# Fitting a helical minibinder to an archaeal AsnC/Lrp domain

The target is an archaeal transcription regulator AsnC/Lrp ligand binding domain-containing protein: MQRRGAIQAGLQNLKPEKEKQLKKFIKNSPVVNYAPRLIGKFDLLVSIKSKDLQDFYGFVDEFRTNFPGIIHSFDSMLVEEQIKVSTNQYTEILKKQA

The starting design is a 93-residue minibinder: SKEEKIEKFAEKEEEDVKEIIEVLIERNGIKDPKKAKEFSKILKRAVRGAAEAGINGDFEILDESLDELSEFLSRKDLVIVFNLLMDYIDLLQ

The two are predicted to dock like this:
Amino acid sequence: MQRRGAIQAGLQNLKPEKEKQLKKFIKNSPVVNYAPRLIGKFDLLVSIKSKDLQDFYGFVDEFRTNFPGIIHSFDSMLVEEQIKVSTNQYTEILKKQA
Amino acid sequence: SKEEKIEKFAEKEEEDVKEIIEVLIERNGIKDPKKAKEFSKILKRAVRGAAEAGINGDFEILDESLDELSEFLSRKDLVIVFNLLMDYIDLLQ
Repeated sequence: MQRRGAIQAGLQNLKPEKEKQLKKFIKNSPVVNYAPRLIGKFDLLVSIKSKDLQDFYGFVDEFRTNFPGIIHSFDSMLVEEQIKVSTNQYTEILKKQA
Repeated sequence: SKEEKIEKFAEKEEEDVKEIIEVLIERNGIKDPKKAKEFSKILKRAVRGAAEAGINGDFEILDESLDELSEFLSRKDLVIVFNLLMDYIDLLQ
């Protein structure tokens, strides 16, 4: 059973060569299934499905290590257990993080 | 048909997301009623975009909607909403 996680990374100093390296890194990562670039905020979202916590945090560590100086902000969310997939799960998370 | 599945899913989930829309409006300080209505419309389109992605593999609507949502939401809240939308894709694949 795979676990869902997501990363949001604010990017800076993204020159064409670094952008190519980033795209290649994402494309070659087996745990990533969708990674849209946000033009309005210069942000990257990464959807991750991993077998365990080690795969998720291994990707996070590798990502941050390979792109020093271009990530200026970083947020992640790992769903450790999904007994039931529902919209209410996320609503409750948002209420709790006030 | 695929189109019917997308419409049925989008209509059902638009009702289910009403509460999360109101929570996000409050959390992100969207006080202008016109902007709150715009945000609500964009999130509902993102749900349809997730359905298009899950059923047809077409991410164009979802990509555009995520970019628009980023103008309204903090980075932390956007990550949470992104996970929700990815769950919708998985339900439909």

The site spans the target's β-sheet, including Arg4, Ala6, Leu45 and Met77, the neighboring loop around Tyr34, and a helical stretch carrying Tyr90 and Leu94. Binder helix 4 lies across the sheet, helix 3 meets the loop, and helix 1 meets the target's helix.

All structures and binding effects here are computed by a model rather than measured. Each candidate makes replacements in the best design so far and is compared with it.

## The sheet and the rim

Problem: Binder Phe82, in helix 4, sits against target Ala6, Tyr34, Pro36, Leu45, Val46 and Ser47. What does F82W do?

Solution: Predicted binding is weaker, so phenylalanine stays. Tryptophan loses target Ala6 and Val46, and nearby binder leucines lose target Leu45. The larger ring probably fits this hollow less well.

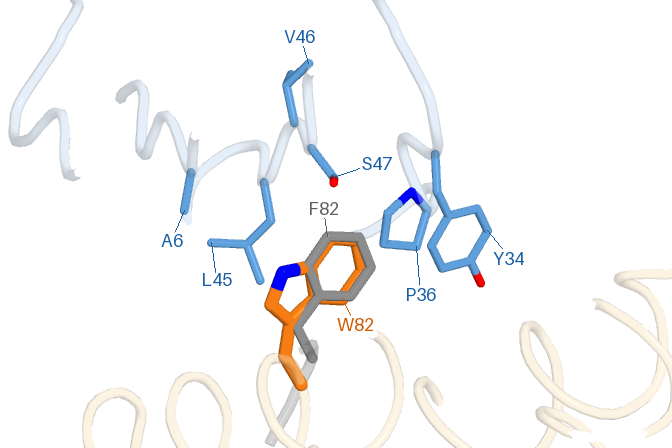
F82W beside target Tyr34, Pro36 and Leu45, with the old side chain gray, the new one orange and target residues blue. Throughout, dashed lines are the polar contacts of just the one model drawn; the discussion ignores those that don't recur across predictions.

Problem: Binder Asp16 grazes target Thr87, and binder Leu91 grazes target Val85. How do D16L and L91Q fare together?

Solution: Predicted binding is essentially unchanged, and neither is kept. Leu16 settles against target Thr87 while Gln91 remains marginal, suggesting that little depends on these rim positions.

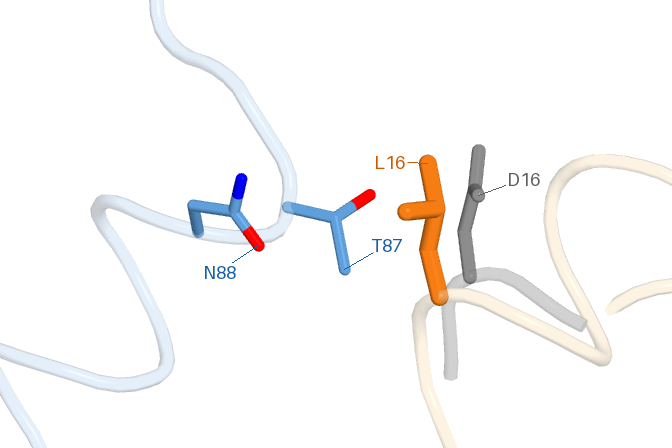
D16L with target Thr87 and Asn88.

Problem: Binder Glu71, in helix 3, forms a salt bridge with target Lys41. What follows from E71L?

Solution: The candidate ranks about the same and is set aside. Leucine makes no lasting target contact, so the bridge seems dispensable, as solvent-exposed ion pairs often are.

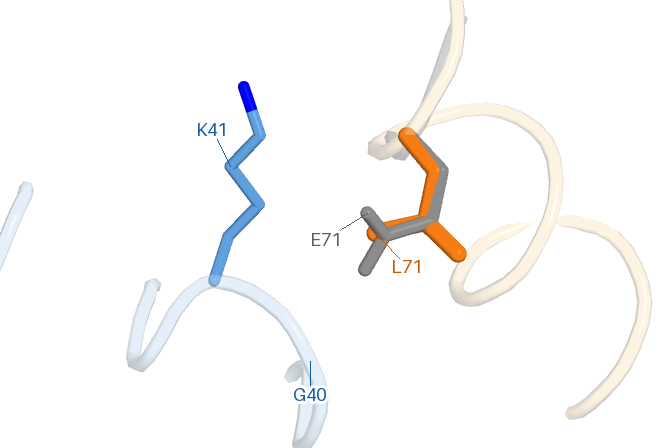
E71L with target Gly40 and Lys41.

## The target's helix and the Tyr34 loop

Problem: Binder Ile20 rests on target Tyr90, Thr91 and Leu94, while binder Asp63 hydrogen-bonds to target Tyr34. What happens with I20F and D63E?

Solution: The pair brings a predicted gain and becomes the best design so far. Phe20 extends to target Thr87, and Glu63 keeps the hydrogen bond while leaning on target Tyr34 and Pro36. Both larger side chains plausibly cover more surface, though their contributions cannot be separated.

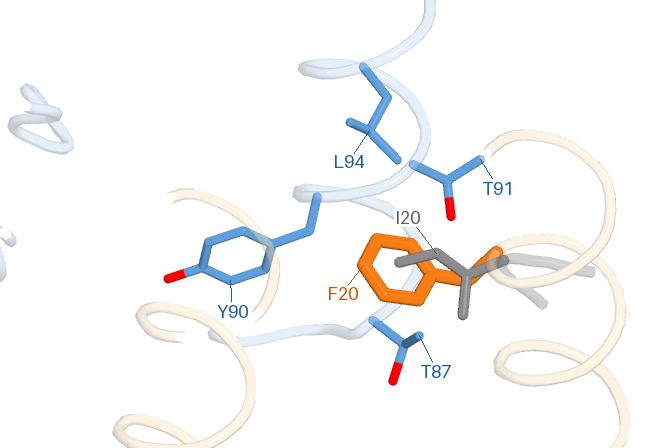
I20F with target Thr87, Tyr90, Thr91 and Leu94.

Problem: Binder Asp67 hydrogen-bonds to the backbone of target Ile39 and Gly40. Does D67N change the ranking?

Solution: Predicted binding is about the same, so aspartate remains. Asparagine keeps the bond to target Ile39, loses that to Gly40, and touches Leu38 and Ile39. A neutral amide apparently serves this loop as well as a charge.

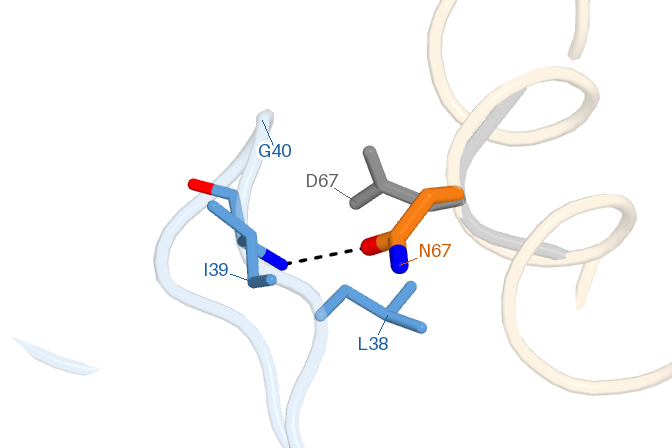
D67N with target Leu38, Ile39 and Gly40.

Problem: Binder Val23 touches target Leu94 and Lys95, and binder Phe82 fills its hollow on the sheet. What comes of V23Q with F82M?

Solution: The result is a large predicted loss, and both are discarded. Gln23 keeps the same neighbors, while Met82 loses target Val46, as tryptophan did. Giving up the phenyl ring, placing a polar group against leucine, or both could be responsible.

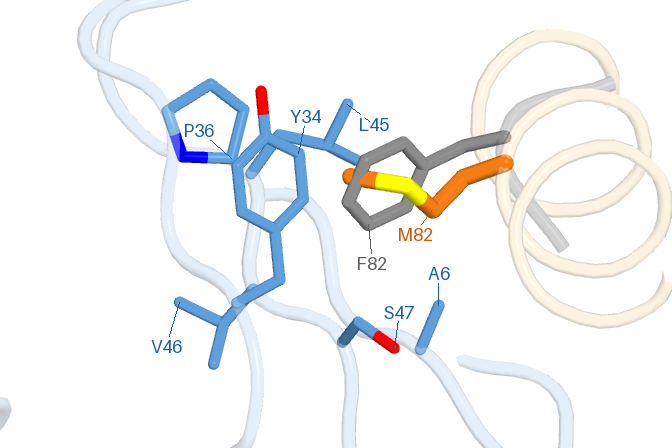
F82M with target Ala6, Tyr34, Pro36, Leu45, Val46 and Ser47.

## The strands and the adjoining loop

Problem: Binder Val79, in helix 4, lies on target Ala6, Gln8, Asp75, Ser76 and Met77, and binder Asp67 holds the loop backbone. How does V79F combined with D67N rank?

Solution: It ranks better, and both replacements are carried forward. Phe79 also reaches target Ile7 and Leu45, while Asn67 bonds to the backbone of target Arg37 and Ile39. Since D67N alone was neutral, the gain probably comes from position 79, where valine may leave space unfilled.

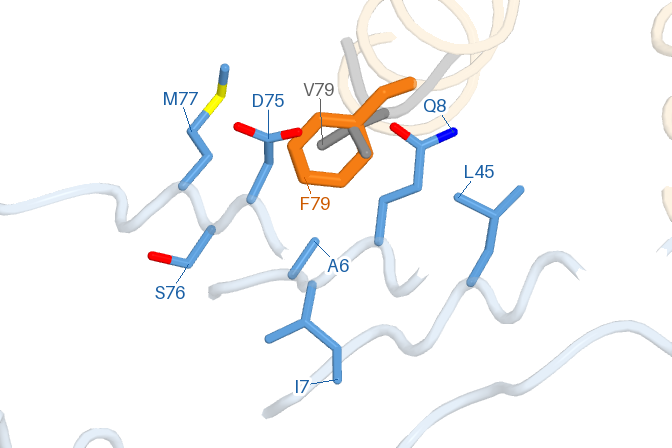
V79F with target Ala6, Ile7, Gln8, Leu45 and Met77.

Problem: Binder Leu66, in helix 3, now contacts target Pro36. What is the effect of L66V?

Solution: The calculation shows no clear preference, and leucine stays. The shorter valine only brushes target Pro36, Leu38 and Leu45, so close packing here appears optional.

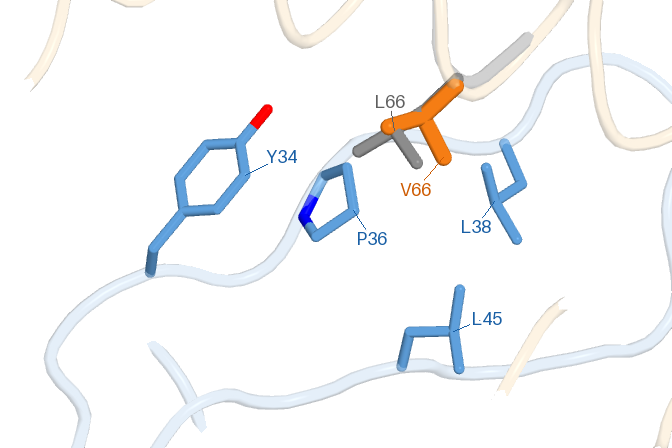
L66V with target Tyr34, Pro36, Leu38 and Leu45.

## From Arg4 to the target's helix

Problem: Binder Phe20 covers target Thr87, Tyr90, Thr91 and Leu94. Binder Asn83 hydrogen-bonds to target Arg4 and touches Met77 and Tyr90. What do F20Y and N83G do?

Solution: Predicted binding is greatly reduced, so neither is adopted. Tyr20 retains the same partners, but Gly83 has only a backbone bond to target Tyr90. Glycine removes central contacts and tends to destabilize helices, making it the likelier cause, although the tyrosine hydroxyl may contribute.

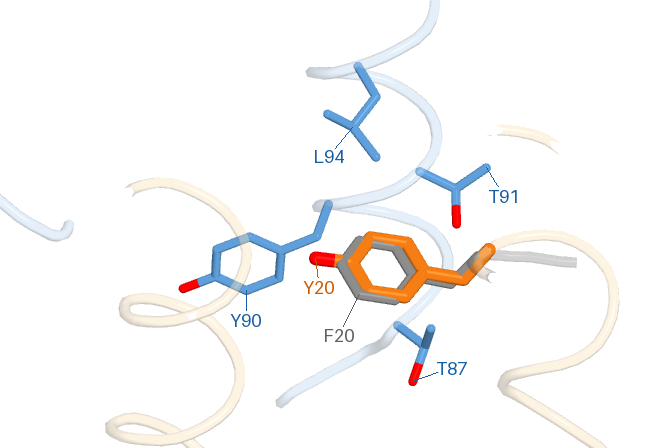
F20Y with target Thr87, Tyr90, Thr91 and Leu94.

Problem: Binder Asp77 touches target Leu94, and binder Leu91 now rests on target Val85. Where do D77S and L91F leave the design?

Solution: Predicted binding is roughly level, and both are dropped. Ser77 only skims target Leu94 and Gln97, while Phe91 adds target Lys84. Either these edge contacts matter little or their effects cancel.

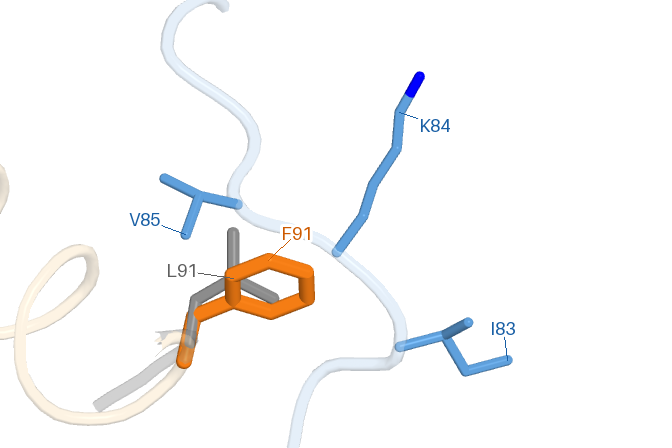
L91F with target Ile83, Lys84 and Val85.

Problem: Binder Glu63 hydrogen-bonds to target Tyr34 and the Arg37 backbone and touches Pro36, while binder Asn83 engages target Arg4, Met77 and Tyr90. How do E63D and N83H perform?

Solution: They are disfavored by the calculation and not retained. Asp63 keeps only the bond to target Tyr34, whereas His83 preserves asparagine's contacts and adds target Ala6. Lost reach at 63 or crowding at 83 could explain the decline.

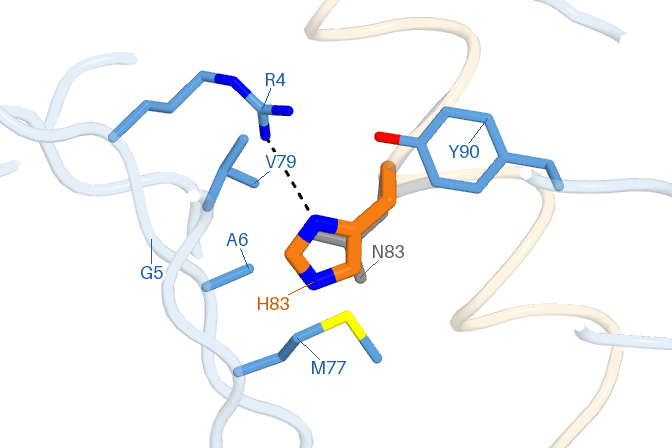
N83H with target Arg4, Ala6, Met77 and Tyr90.

Problem: Binder Glu13, in helix 1, hydrogen-bonds to target Thr87. What does E13N mean for the interface?

Solution: There is no clear predicted gain or loss, and glutamate stays. The shorter asparagine has no steady partner on the target, which suggests this peripheral bond adds little.

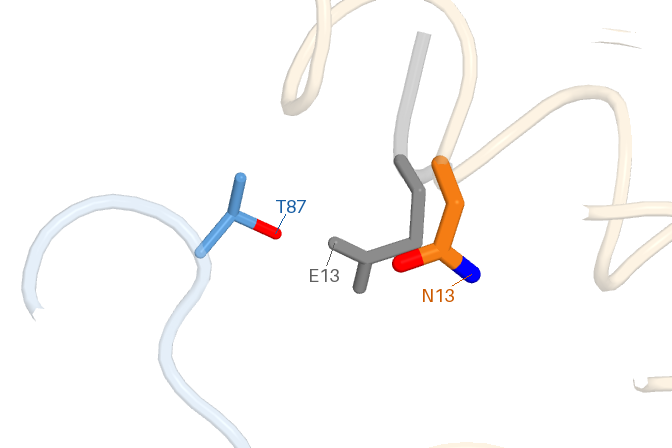
E13N with target Thr87.

Problem: Binder Leu24 and Arg27 both press on target Leu94, and the arginine also bonds to its backbone. What results from L24K and R27E?

Solution: Predicted binding is reduced, and the pair is rejected. Neither new side chain stays in contact with the target. Together they probably uncover target Leu94, and glutamate cannot donate a hydrogen bond to a backbone carbonyl as arginine can.

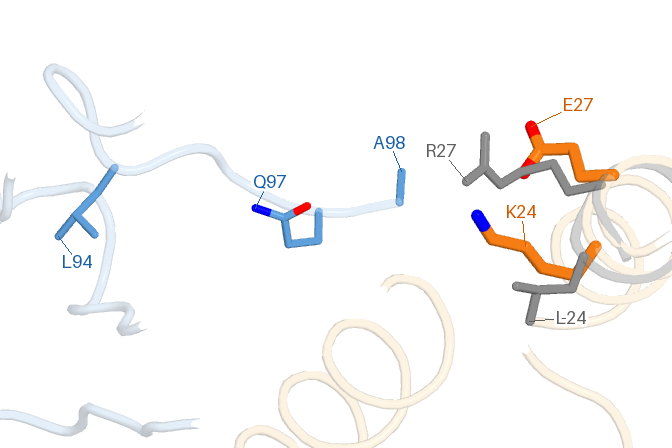
R27E and L24K with target Leu94, Gln97 and Ala98.

Problem: In helix 4, binder Leu84 meets target Thr87 and Tyr90, and binder Met86 meets target Arg4, Tyr34 and Ser47. How are L84H and M86F received?

Solution: This candidate ranks far worse and goes no further. Both residues keep their partners, and His84 even adds a hydrogen bond to target Thr87, so their contacts do not explain the drop. Rigid rings may be awkward in these spaces, but neither replacement is tested alone.

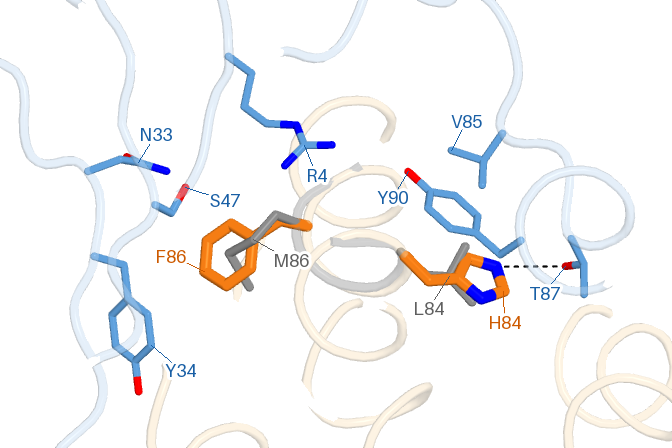
M86F and L84H with target Arg4, Tyr34, Ser47, Thr87 and Tyr90.

## The Met77 patch and Lys95

Problem: Binder Phe79 spreads over target Ala6, Ile7, Gln8, Leu45, Asp75, Ser76 and Met77. What does F79L do there?

Solution: Predicted binding is stronger, making this the best design so far. Leucine gives up target Gln8 and Leu45 and keeps the rest, so the extent of contact is no explanation. It may offer more reach than valine with an easier fit than phenylalanine.

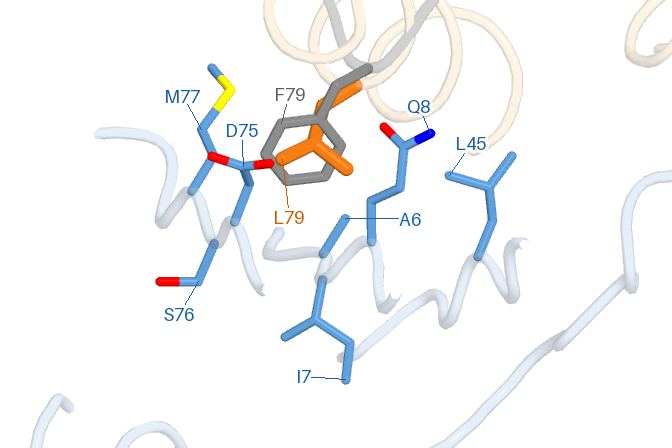
F79L with target Ala6, Ile7, Gln8, Leu45 and Met77.

Problem: Binder Glu19, in helix 1, touches target Thr91 and forms a salt bridge with target Lys95. What happens with E19Y?

Solution: The replacement gives a predicted loss, so glutamate is retained. Tyrosine still touches target Thr91 and hydrogen-bonds to Lys95, but a neutral hydroxyl is probably a poorer partner for this lysine than a carboxylate.

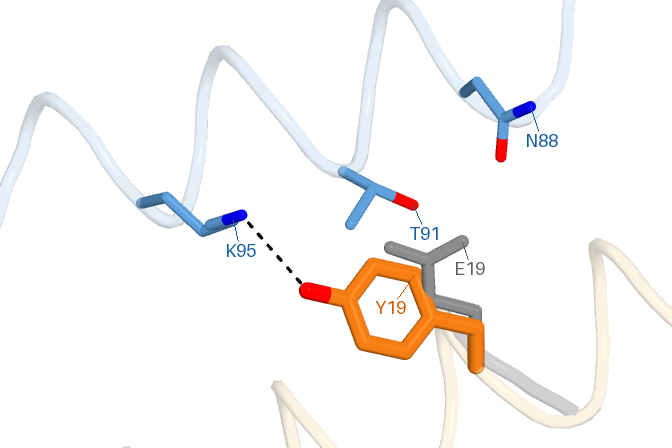
E19Y with target Asn88, Thr91 and Lys95.

## What this target wants

The overall best design carries I20F, D63E, D67N and V79L. It ranks far better than the start, and its predicted interface is confident.

Its sequence is: SKEEKIEKFAEKEEEDVKEFIEVLIERNGIKDPKKAKEFSKILKRAVRGAAEAGINGDFEILEESLNELSEFLSRKDLLIVFNLLMDYIDLLQ

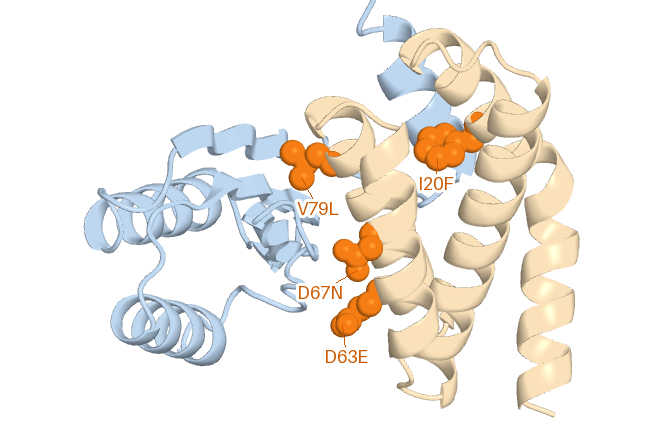
The final complex, with the target pale blue, the binder pale orange and side chains that differ from the start as orange spheres.

On the sheet, the predictions favor well-fitted hydrophobic residues from binder helix 4: phenylalanine at 82, and leucine at 79 ahead of phenylalanine or valine. They also favor keeping binder Asn83, Leu84 and Met86, although these were changed only in pairs. Binder Asp87 and Asp90 form modelled salt bridges to target Arg4, but their importance is untested.

Along the target's helix, the favored arrangement surrounds Leu94 with binder Phe20, Val23, Leu24 and Arg27, and pairs binder Glu19 with target Lys95. At the loop, it places binder Glu63 against target Tyr34, with either aspartate or asparagine at binder 67. Glu63 and Phe20 earn their place jointly.

The calculations argue against tryptophan at binder 82 and tyrosine at 19. Paired replacements also suggest avoiding methionine at 82, glycine at 83, rings at 83, 84 and 86, and polar or charged residues in place of Val23 and Leu24. Binder positions 13, 16, 66, 71, 77 and 91 appear tolerant of the replacements tried. Overall, the predictions favor a close fit in the center of the site over extra contacts at its rim.